# Fitting a nanobody to the CNT-1 PH domain

The target is the PH domain of CNT-1, an Arf-GAP protein from Caenorhabditis elegans. Its site combines strands and loops rich in basic and aromatic side chains.

Target sequence: DVMMEGYLYKRSSNAFKTWNRRWFQIKDKQLLYSHRSTDLEPATIMEENLRICLVRPAPSNIDRIGCFELVTPTRIHLLQADSESLCQDWMRALQRTIL

Starting nanobody: QVQLVESGGGLVQAGGSLRLSCAASGRTSDIVAYGWFRQAQGKEREFVATITVMDGDLYYTNSVKGRFTISRDDATNTVYLQMNSLKPEDTAIYYCAAMEDNDSDDDDVQNLFTYWGQGTQVTVSS

Computed backbone of the complex, before any changes:
Amino acid sequence: DVMMEGYLYKRSSNAFKTWNRRWFQIKDKQLLYSHRSTDLEPATIMEENLRICLVRPAPSNIDRIGCFELVTPTRIHLLQADSESLCQDWMRALQRTIL
Amino acid sequence: QVQLVESGGGLVQAGGSLRLSCAASGRTSDIVAYGWFRQAQGKEREFVATITVMDGDLYYTNSVKGRFTISRDDATNTVYLQMNSLKPEDTAIYYCAAMEDNDSDDDDVQNLFTYWGQGTQVTVSS
């Protein structure tokens, strides 16, 4: 059911571009998140269909380790894992889900 | 459950300087940004400045750029607004605000802020 899960930071879309920590899950070809792994409320759907997305490393002007982008039909999401190793794990899992 | 207390307001002559302080207390671990807003009599509250917690990024409304500086002391969890070259148009109640993390992209930036202080009056005389 759940292909991968863990905490990532996502950069907000608001004018101040804050980094917000969320519990993410890859499940049923979707990318979901919630505030905490223990939350009982329904997770938010970040992307309903990962198969039409592209995952790629963050641009070089992002001065943060462990960042990658998820490119969806509607926008580009900038995400950060706690380490470069975890970032590669997430990118690999997302790529496998896309294929 | 975040409390914000402003201080440092007062009366100052045009061209003068004033430094506002905002002490933040309570459950501040979920706060991602702090800001200053102001409301002149008869006008809507407007954005002045924001500092982000994680990266220390700074944002200013155009009318205060180069004159006002927002800063934050992490050790004391205090946010400051240094106001230089003050003008009568800067006269307003100044509010400290804190942004709890959220998913909003609201165009009205004050709606992004969860907690607000009581305000401190700044009056700039000619």
């Amino acid at each position: 059911d759940v292909m991968m899960e863990g905490y990532l930071y996502k950069r907000s879309s608001n004018a101040f571009k804050t980094w917000n920590r969320r519990w993410f899950q890859i499940k049923d070809k979707q990318l979901l998140y919630s505030h905490r792994s223990t939350d009982l409320e329904p997770a938010t759907i970040m992307e309903e269909n990962l198969r039409i997305c592209l995952v790629r490393p963050a641009p070089s002007n992002i001065d943060r380790i462990g960042c990658f982008e998820l490119v969806t039909p509607t926008r580009i999401h900038l995400l950060q894992a706690d380490s470069e190793s975890l970032c590669q794990d997430w990118m690999r899992a997302l790529q496998r889900t896309i294929l | 459950q975040v409390q914000l207390v402003e201080s440092g307001g007062g009366l100052v002559q045009a061209g003068g300087s004033l430094r506002l302080s905002c002490a933040a207390s309570g459950r501040t671990s979920d706060i991602v940004a702090y800001g200053w807003f102001r409301q002149a009599q008869g006008k809507e509250r407007e954005f002045v400045a924001t500092i982000t917690v994680m990266d220390g990024d700074l944002y200013y409304t155009n009318s205060v750029k180069g004159r006002f500086t927002i800063s934050r002391d992490d050790a004391t969890n205090t946010v400051y607004l240094q106001m230089n070259s003050l003008k009568p148009e800067d006269t307003a109640i100044y509010y400290c605000a804190a942004m709890e993390d959220n998913d909003s992209d609201d165009d009205d930036v004050q709606n992004l802020f969860t907690y607000w202080g009581q305000g401190t009056q700044v009056t700039v005389s000619s």

On the target, a loop from Ser13 to Thr18 presents Phe16, while strands carry Lys10, Trp19, Arg22 and Tyr33. Numbering runs sequentially along each chain, without an antibody scheme.

All structures and binding effects here, however plausible, are computed rather than measured. Each design is made from, and compared with, the best so far: the working design.

## CDR3 and CDR2 across the site

Problem: Could N102H give the binder a tighter hold on the target?

Solution: Yes, a tighter hold is predicted, and N102H enters the working design. In CDR3, both Asn102 and His102 hydrogen-bond through their backbone to target Asn20. Neighbouring binder Asp101 gains a backbone hydrogen bond to target His35, so the benefit may come from how the loop settles.

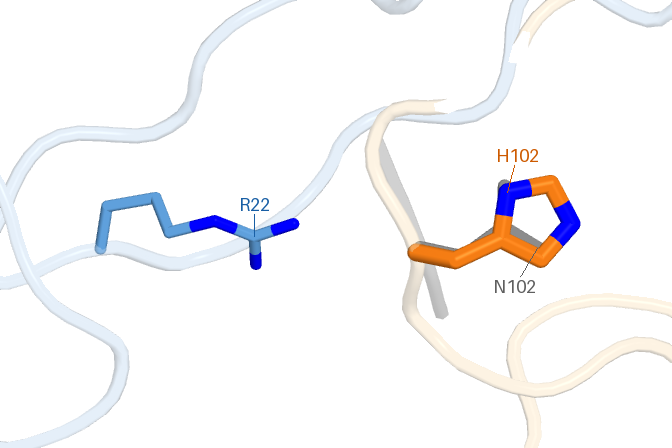
N102H beside target Arg22, with the old side chain gray, the new one orange and the target blue. The close-ups each come from a single predicted structure, whose polar contacts are dashed; the discussion ignores those that don't recur across predictions.

Problem: What happens to binding when the binder carries Y59L/D103S/D105P?

Solution: Predicted binding deteriorates sharply, leaving no reliable pose. Binder Tyr59 normally grips target Phe16, Asp103 pairs with target Lys10 and Arg22, and Asp105 rests on target Ser13. Losing the ring, losing charge or adding proline could each be responsible.

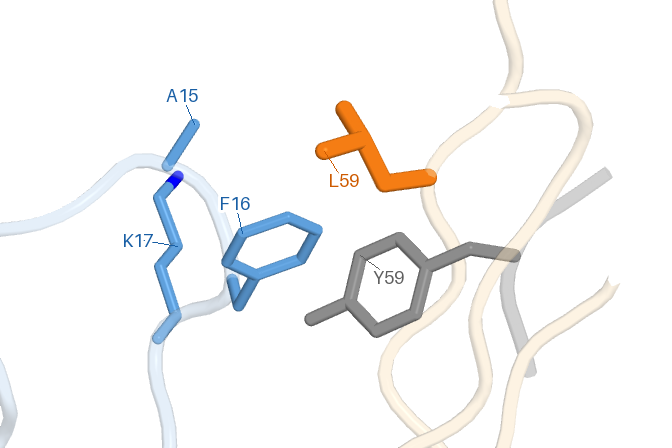
Y59L with target Ala15, Phe16 and Lys17.

Problem: What's the binding outcome of T52N?

Solution: No meaningful shift is predicted, so Thr52 stays. This CDR2 threonine only grazes the target, whereas asparagine hydrogen-bonds to the backbone of target Phe16 and Lys17 and leans on Thr18. Binder Asp55 gains a bond to target Trp19, but the bond to target His35 disappears, perhaps offsetting the gains.

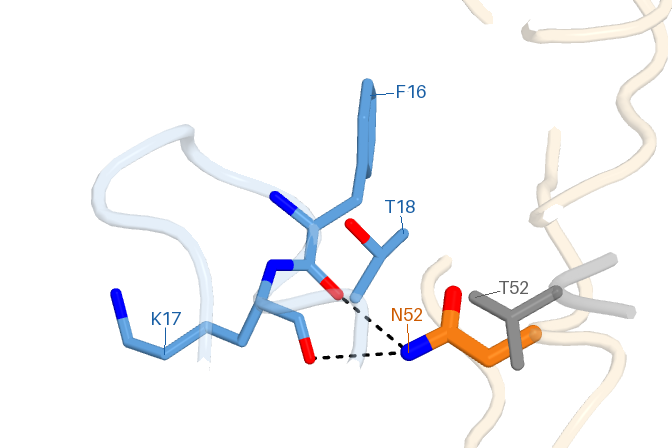
T52N with target Phe16, Lys17 and Thr18.

## Around the target's Phe16 loop

Problem: Could V32E/D105G/L112P tighten the hold?

Solution: No, the modelled hold is far looser, and no convincing complex forms. The mutations replace CDR1's Val32, against target Thr18, and CDR3's Leu112, against target Asn14 and Phe16. Glycine and proline may also reshape CDR3, but these effects cannot be separated.

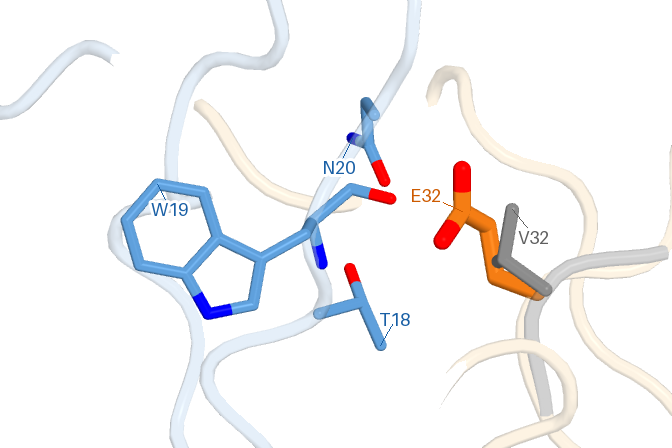
V32E laid onto the earlier design's pose, with target Thr18, Trp19 and Asn20.

Problem: How does binding respond to D55G/D101E/L112G?

Solution: It is expected to deteriorate greatly, with the binder's placement uncertain. The glycines remove side chains that form a salt bridge to target Arg64 and cover target Phe16. Glutamate preserves binder Asp101's charge, though its extra length may fit poorly beside target Arg22.

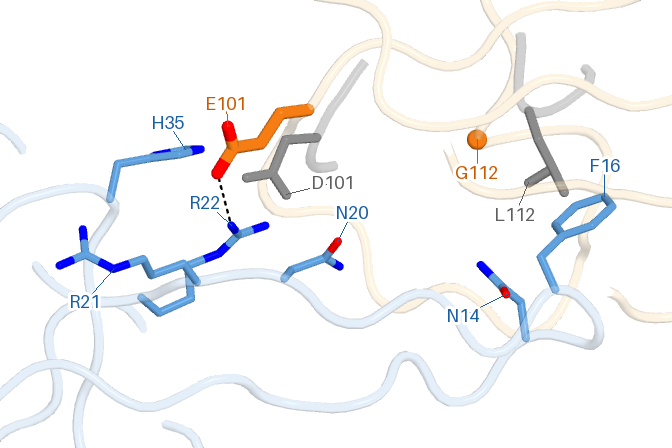
D101E/L112G with target residues including Asn14, Phe16, Arg22 and His35.

Problem: What's the binding outcome of T50Y?

Solution: A large predicted reduction. CDR2's small Thr50 sits against target Phe16, and with tyrosine no dependable pose emerges. There is probably too little room for another ring.

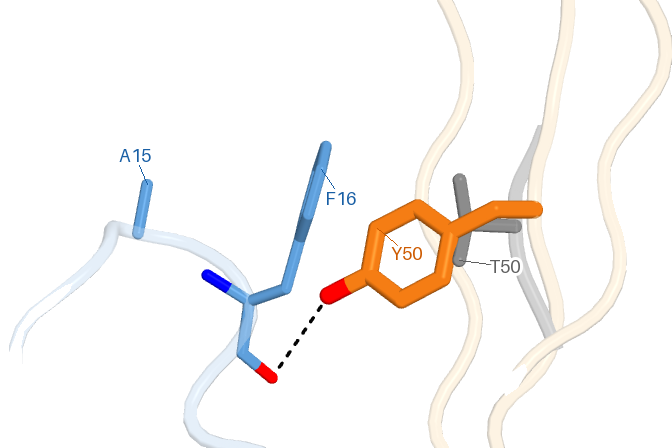
T50Y with target Ala15 and Phe16.

Problem: Could T52R/D55N/L112P give a tighter hold?

Solution: No, a much looser hold is predicted, with no settled arrangement. The binder gains a positive charge and loses a negative one near a basic surface, while proline replaces a leucine touching target Phe16. Any of these could contribute.

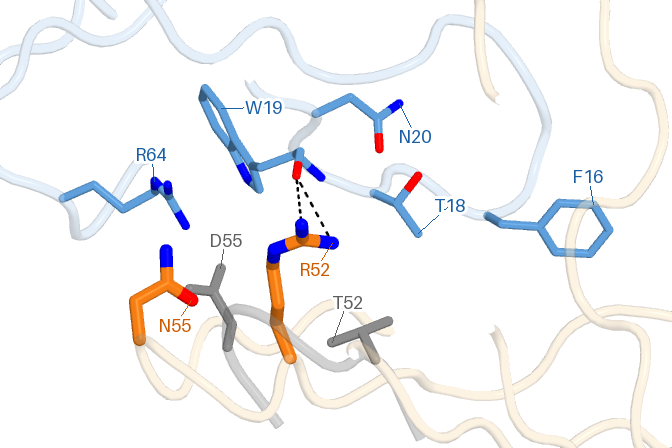
T52R/D55N with target residues including Phe16, Trp19 and Arg64.

## Along CDR3 and over to CDR2

Problem: What happens to binding with D101I?

Solution: Computed binding deteriorates severely, and the pose becomes unreliable. Binder Asp101 lies against target Asn20 and forms a salt bridge with target Arg22. Isoleucine cannot pair with that charge, and its branched hydrocarbon probably suits this polar patch poorly.

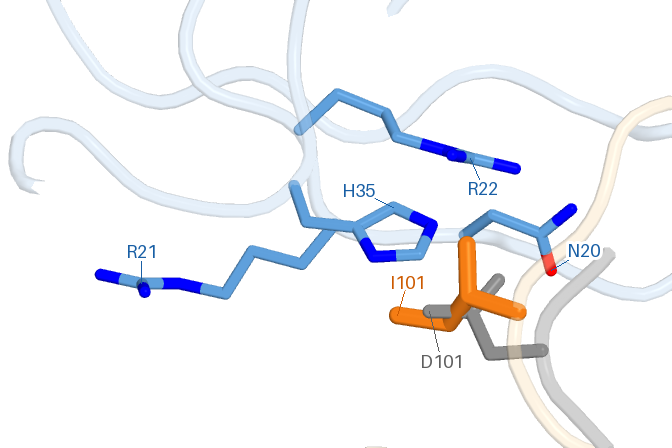
D101I with target Asn20, Arg21, Arg22 and His35.

Problem: What's the binding outcome of V109W?

Solution: A steep reduction is predicted, without a trustworthy complex. Binder Val109 gives target Phe16 a compact hydrophobic contact, and the much larger tryptophan likely crowds it.

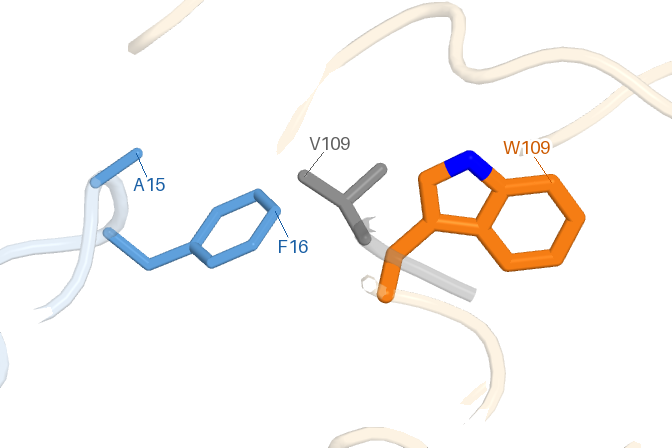
V109W with target Ala15 and Phe16.

Problem: Could S104N tighten the binder's hold?

Solution: Yes, the computed hold is tighter, and S104N joins the working design. Either residue only brushes target Asn14. Over in CDR2, Asp55 gains a hydrogen bond to target Trp19, but that also appears with T52N, so the contacts offer no clear explanation.

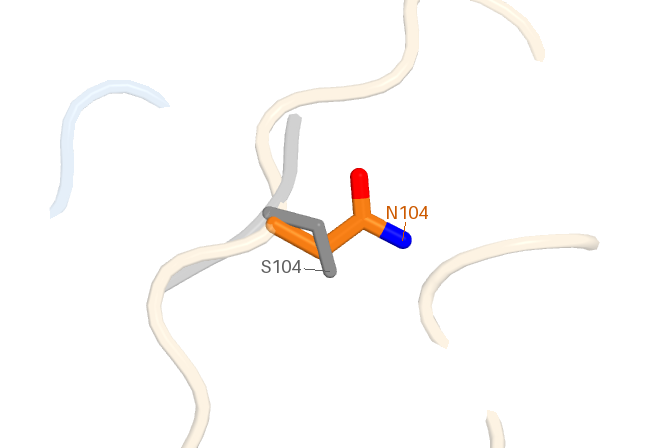
S104N, with no target residue close enough to be drawn.

Problem: What happens when the binder carries M54I/D55A/Y59W?

Solution: Predicted binding stays level, and the set is not kept. Binder Ile54 touches target Tyr9 and Trp19 as methionine does. Ala55 gives up the bonds to target Trp19 and Arg64, while Trp59 keeps tyrosine's contacts and adds target Lys17. Gains and losses may cancel.

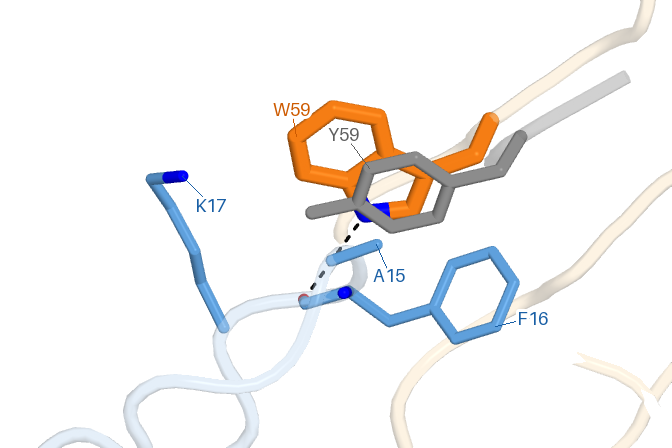
Y59W with target Ala15, Phe16 and Lys17.

Problem: What's the binding outcome of D103A?

Solution: A large reduction is expected, and the binder finds no clear placement. Its Asp103 forms salt bridges with target Lys10 and Arg22 and a hydrogen bond with target Tyr33. Alanine can make none of these, suggesting that the carboxylate is an anchor.

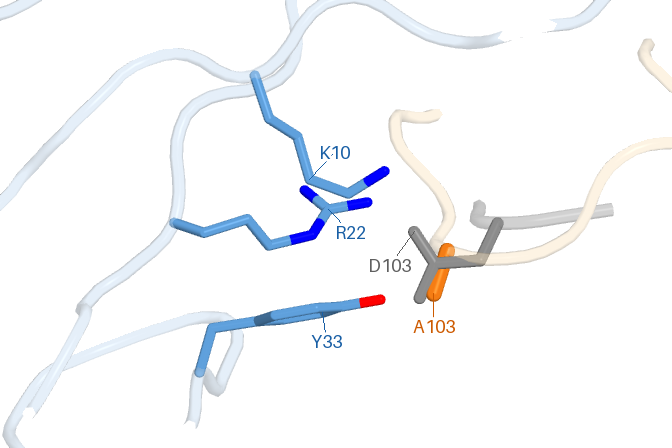
D103A with target Lys10, Arg22 and Tyr33.

Problem: Could M54I/D55A/D108N give a tighter hold?

Solution: Yes, a tighter hold is predicted, and all three mutations carry forward. Binder Ile54 again preserves its packing, Ala55 loses its polar bonds, and Asp105 lets go of target Ser13. Binder position 108 has no lasting target contact before or after, so the contacts leave the gain unexplained.

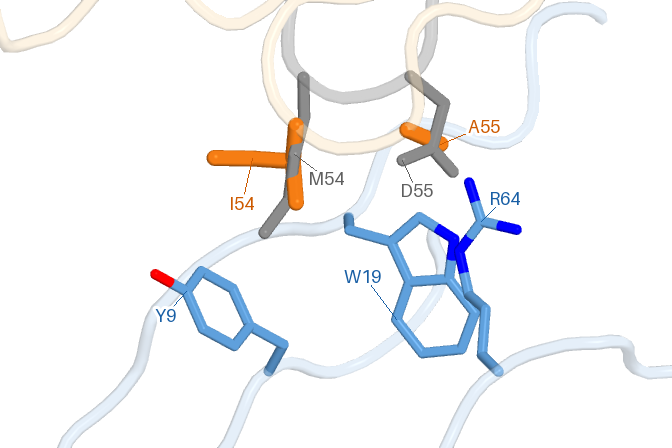
M54I/D55A with target Tyr9, Trp19 and Arg64.

## The target loop from Ser13 to Lys17

Problem: What happens to binding with Y59W alone?

Solution: Modelled binding stays level, so Tyr59 remains. Both aromatics rest on target Phe16 and hydrogen-bond to its backbone, and tryptophan's added contact with target Lys17 brings no evident benefit. This design differs from the earlier M54I/D55A/Y59W only by D108N, yet matches a better working design, indirectly suggesting that D108N helps.

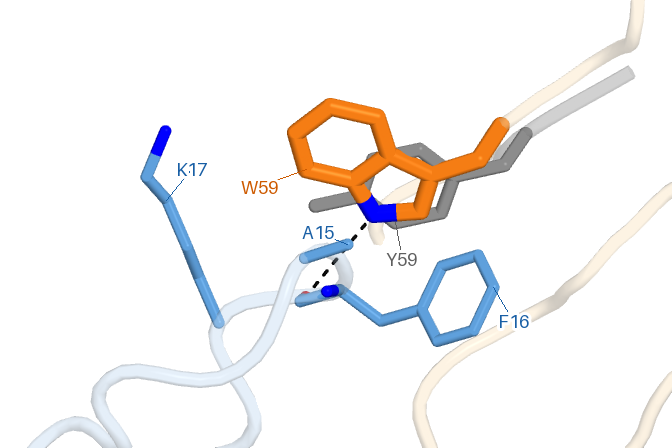
Y59W beside target Ala15, Phe16 and Lys17.

Problem: What's the binding outcome of L112D?

Solution: A major predicted reduction, with no credible pose. Binder Leu112 covers target Asn14 and Phe16. Aspartate offers less nonpolar surface and would probably pay heavily to shed water beside that ring.

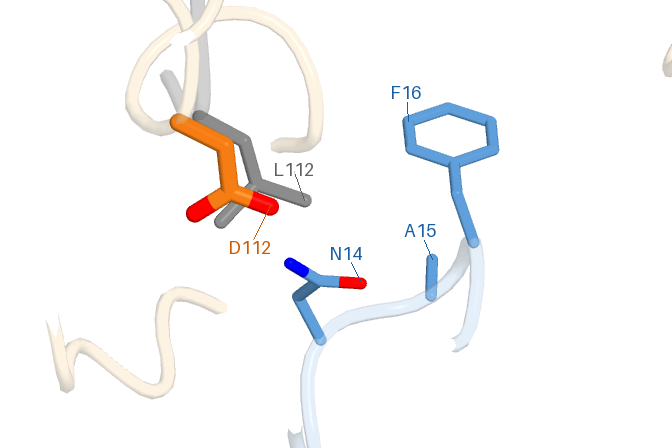
L112D with target Asn14, Ala15 and Phe16.

Problem: Could D105W tighten the hold?

Solution: No, the predicted hold is looser. Binder Asp105 now rests against target Asn14, whereas tryptophan only skims target Ser13 and Asn14. The large ring apparently finds no useful surface along this polar edge.

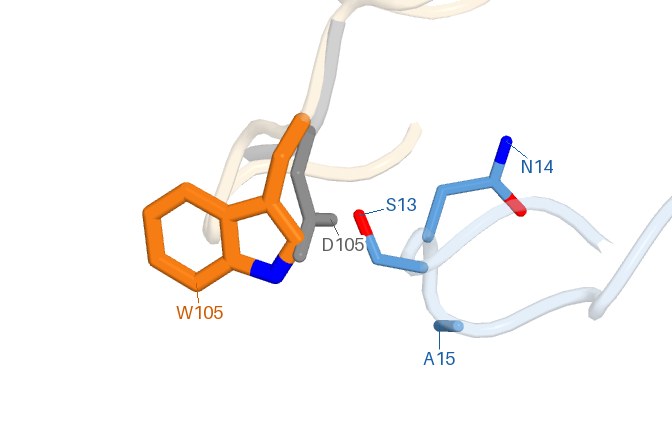
D105W with target Ser13, Asn14 and Ala15.

Problem: How does binding respond to M99V?

Solution: It is predicted to deteriorate badly, leaving the complex poorly defined. CDR3's flexible Met99 reaches target Phe16, and the shorter, branched valine may leave a gap.

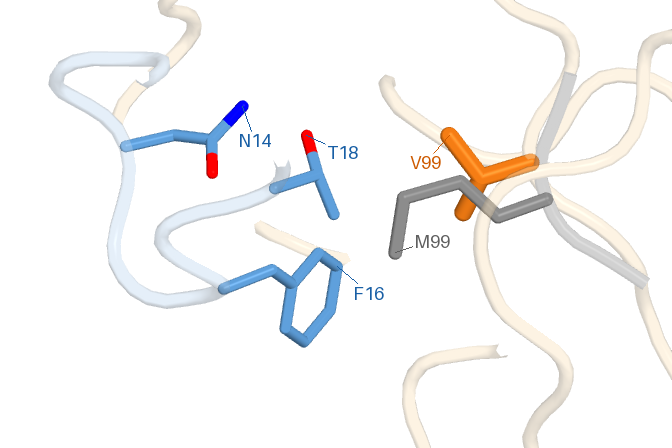
M99V with target Asn14, Phe16 and Thr18.

Problem: What's the binding outcome of Y59R/D105N/F113G?

Solution: A large computed reduction, with a shifted pose. Binder Arg59 touches target Lys17 instead of Phe16, Gly113 scarcely reaches target Phe16, and Asn105 makes a backbone hydrogen bond to target Asn14. Target Phe16 trades binder Phe47 for Ala33 and Phe37, while binder Ile54 leaves target Tyr9 and Trp19. Losing the aromatics plausibly drives this, though no mutation is isolated.

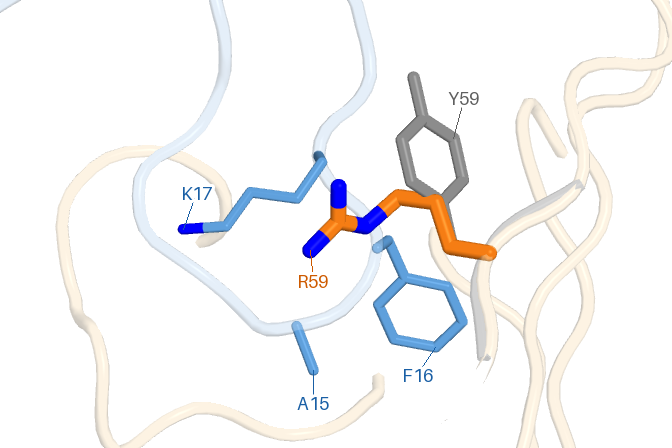
Y59R with target Ala15, Phe16 and Lys17, the old binder laid onto the new pose.

## The whole interface

The best design carries M54I/D55A/N102H/S104N/D108N. It is predicted to bind far better than the starting nanobody, with moderate confidence in its modelled interface.

Final sequence: QVQLVESGGGLVQAGGSLRLSCAASGRTSDIVAYGWFRQAQGKEREFVATITVIAGDLYYTNSVKGRFTISRDDATNTVYLQMNSLKPEDTAIYYCAAMEDHDNDDDNVQNLFTYWGQGTQVTVSS

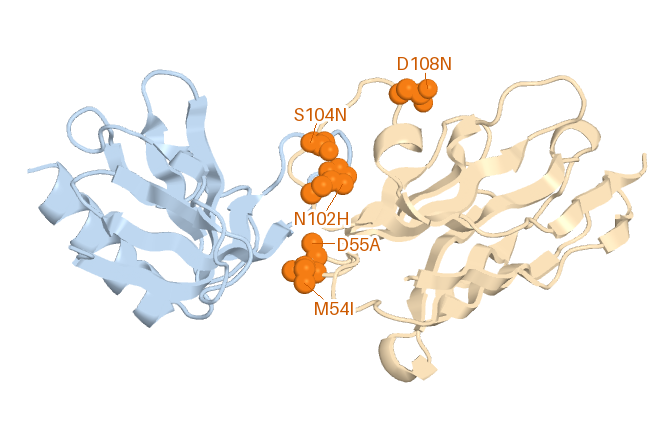
The final complex, with the target pale blue, the binder pale orange and side chains that differ from the start as orange spheres.

The predictions favor a close-fitting, mostly hydrophobic pocket for target Phe16, built from binder Phe47, Thr50, Tyr59, Met99, Val109, Leu112 and Phe113. Position 59 accepts tyrosine or tryptophan, both able to pack and donate a hydrogen bond. They also favor aspartates at binder positions 101 and 103, facing the target's basic patch at Lys10 and Arg22.

There is more freedom elsewhere on the binder. Methionine or isoleucine at 54 covers target Tyr9 and Trp19, and the salt bridge from 55 appears dispensable. His102, Asn104 and possibly Asn108 are favored despite making no new target contacts themselves.

The changes to avoid, by these predictions, are large rings at binder positions 50, 105 and 109, a shorter branched residue at 99, a negative charge at 112, and loss of the acid at either 101 or 103.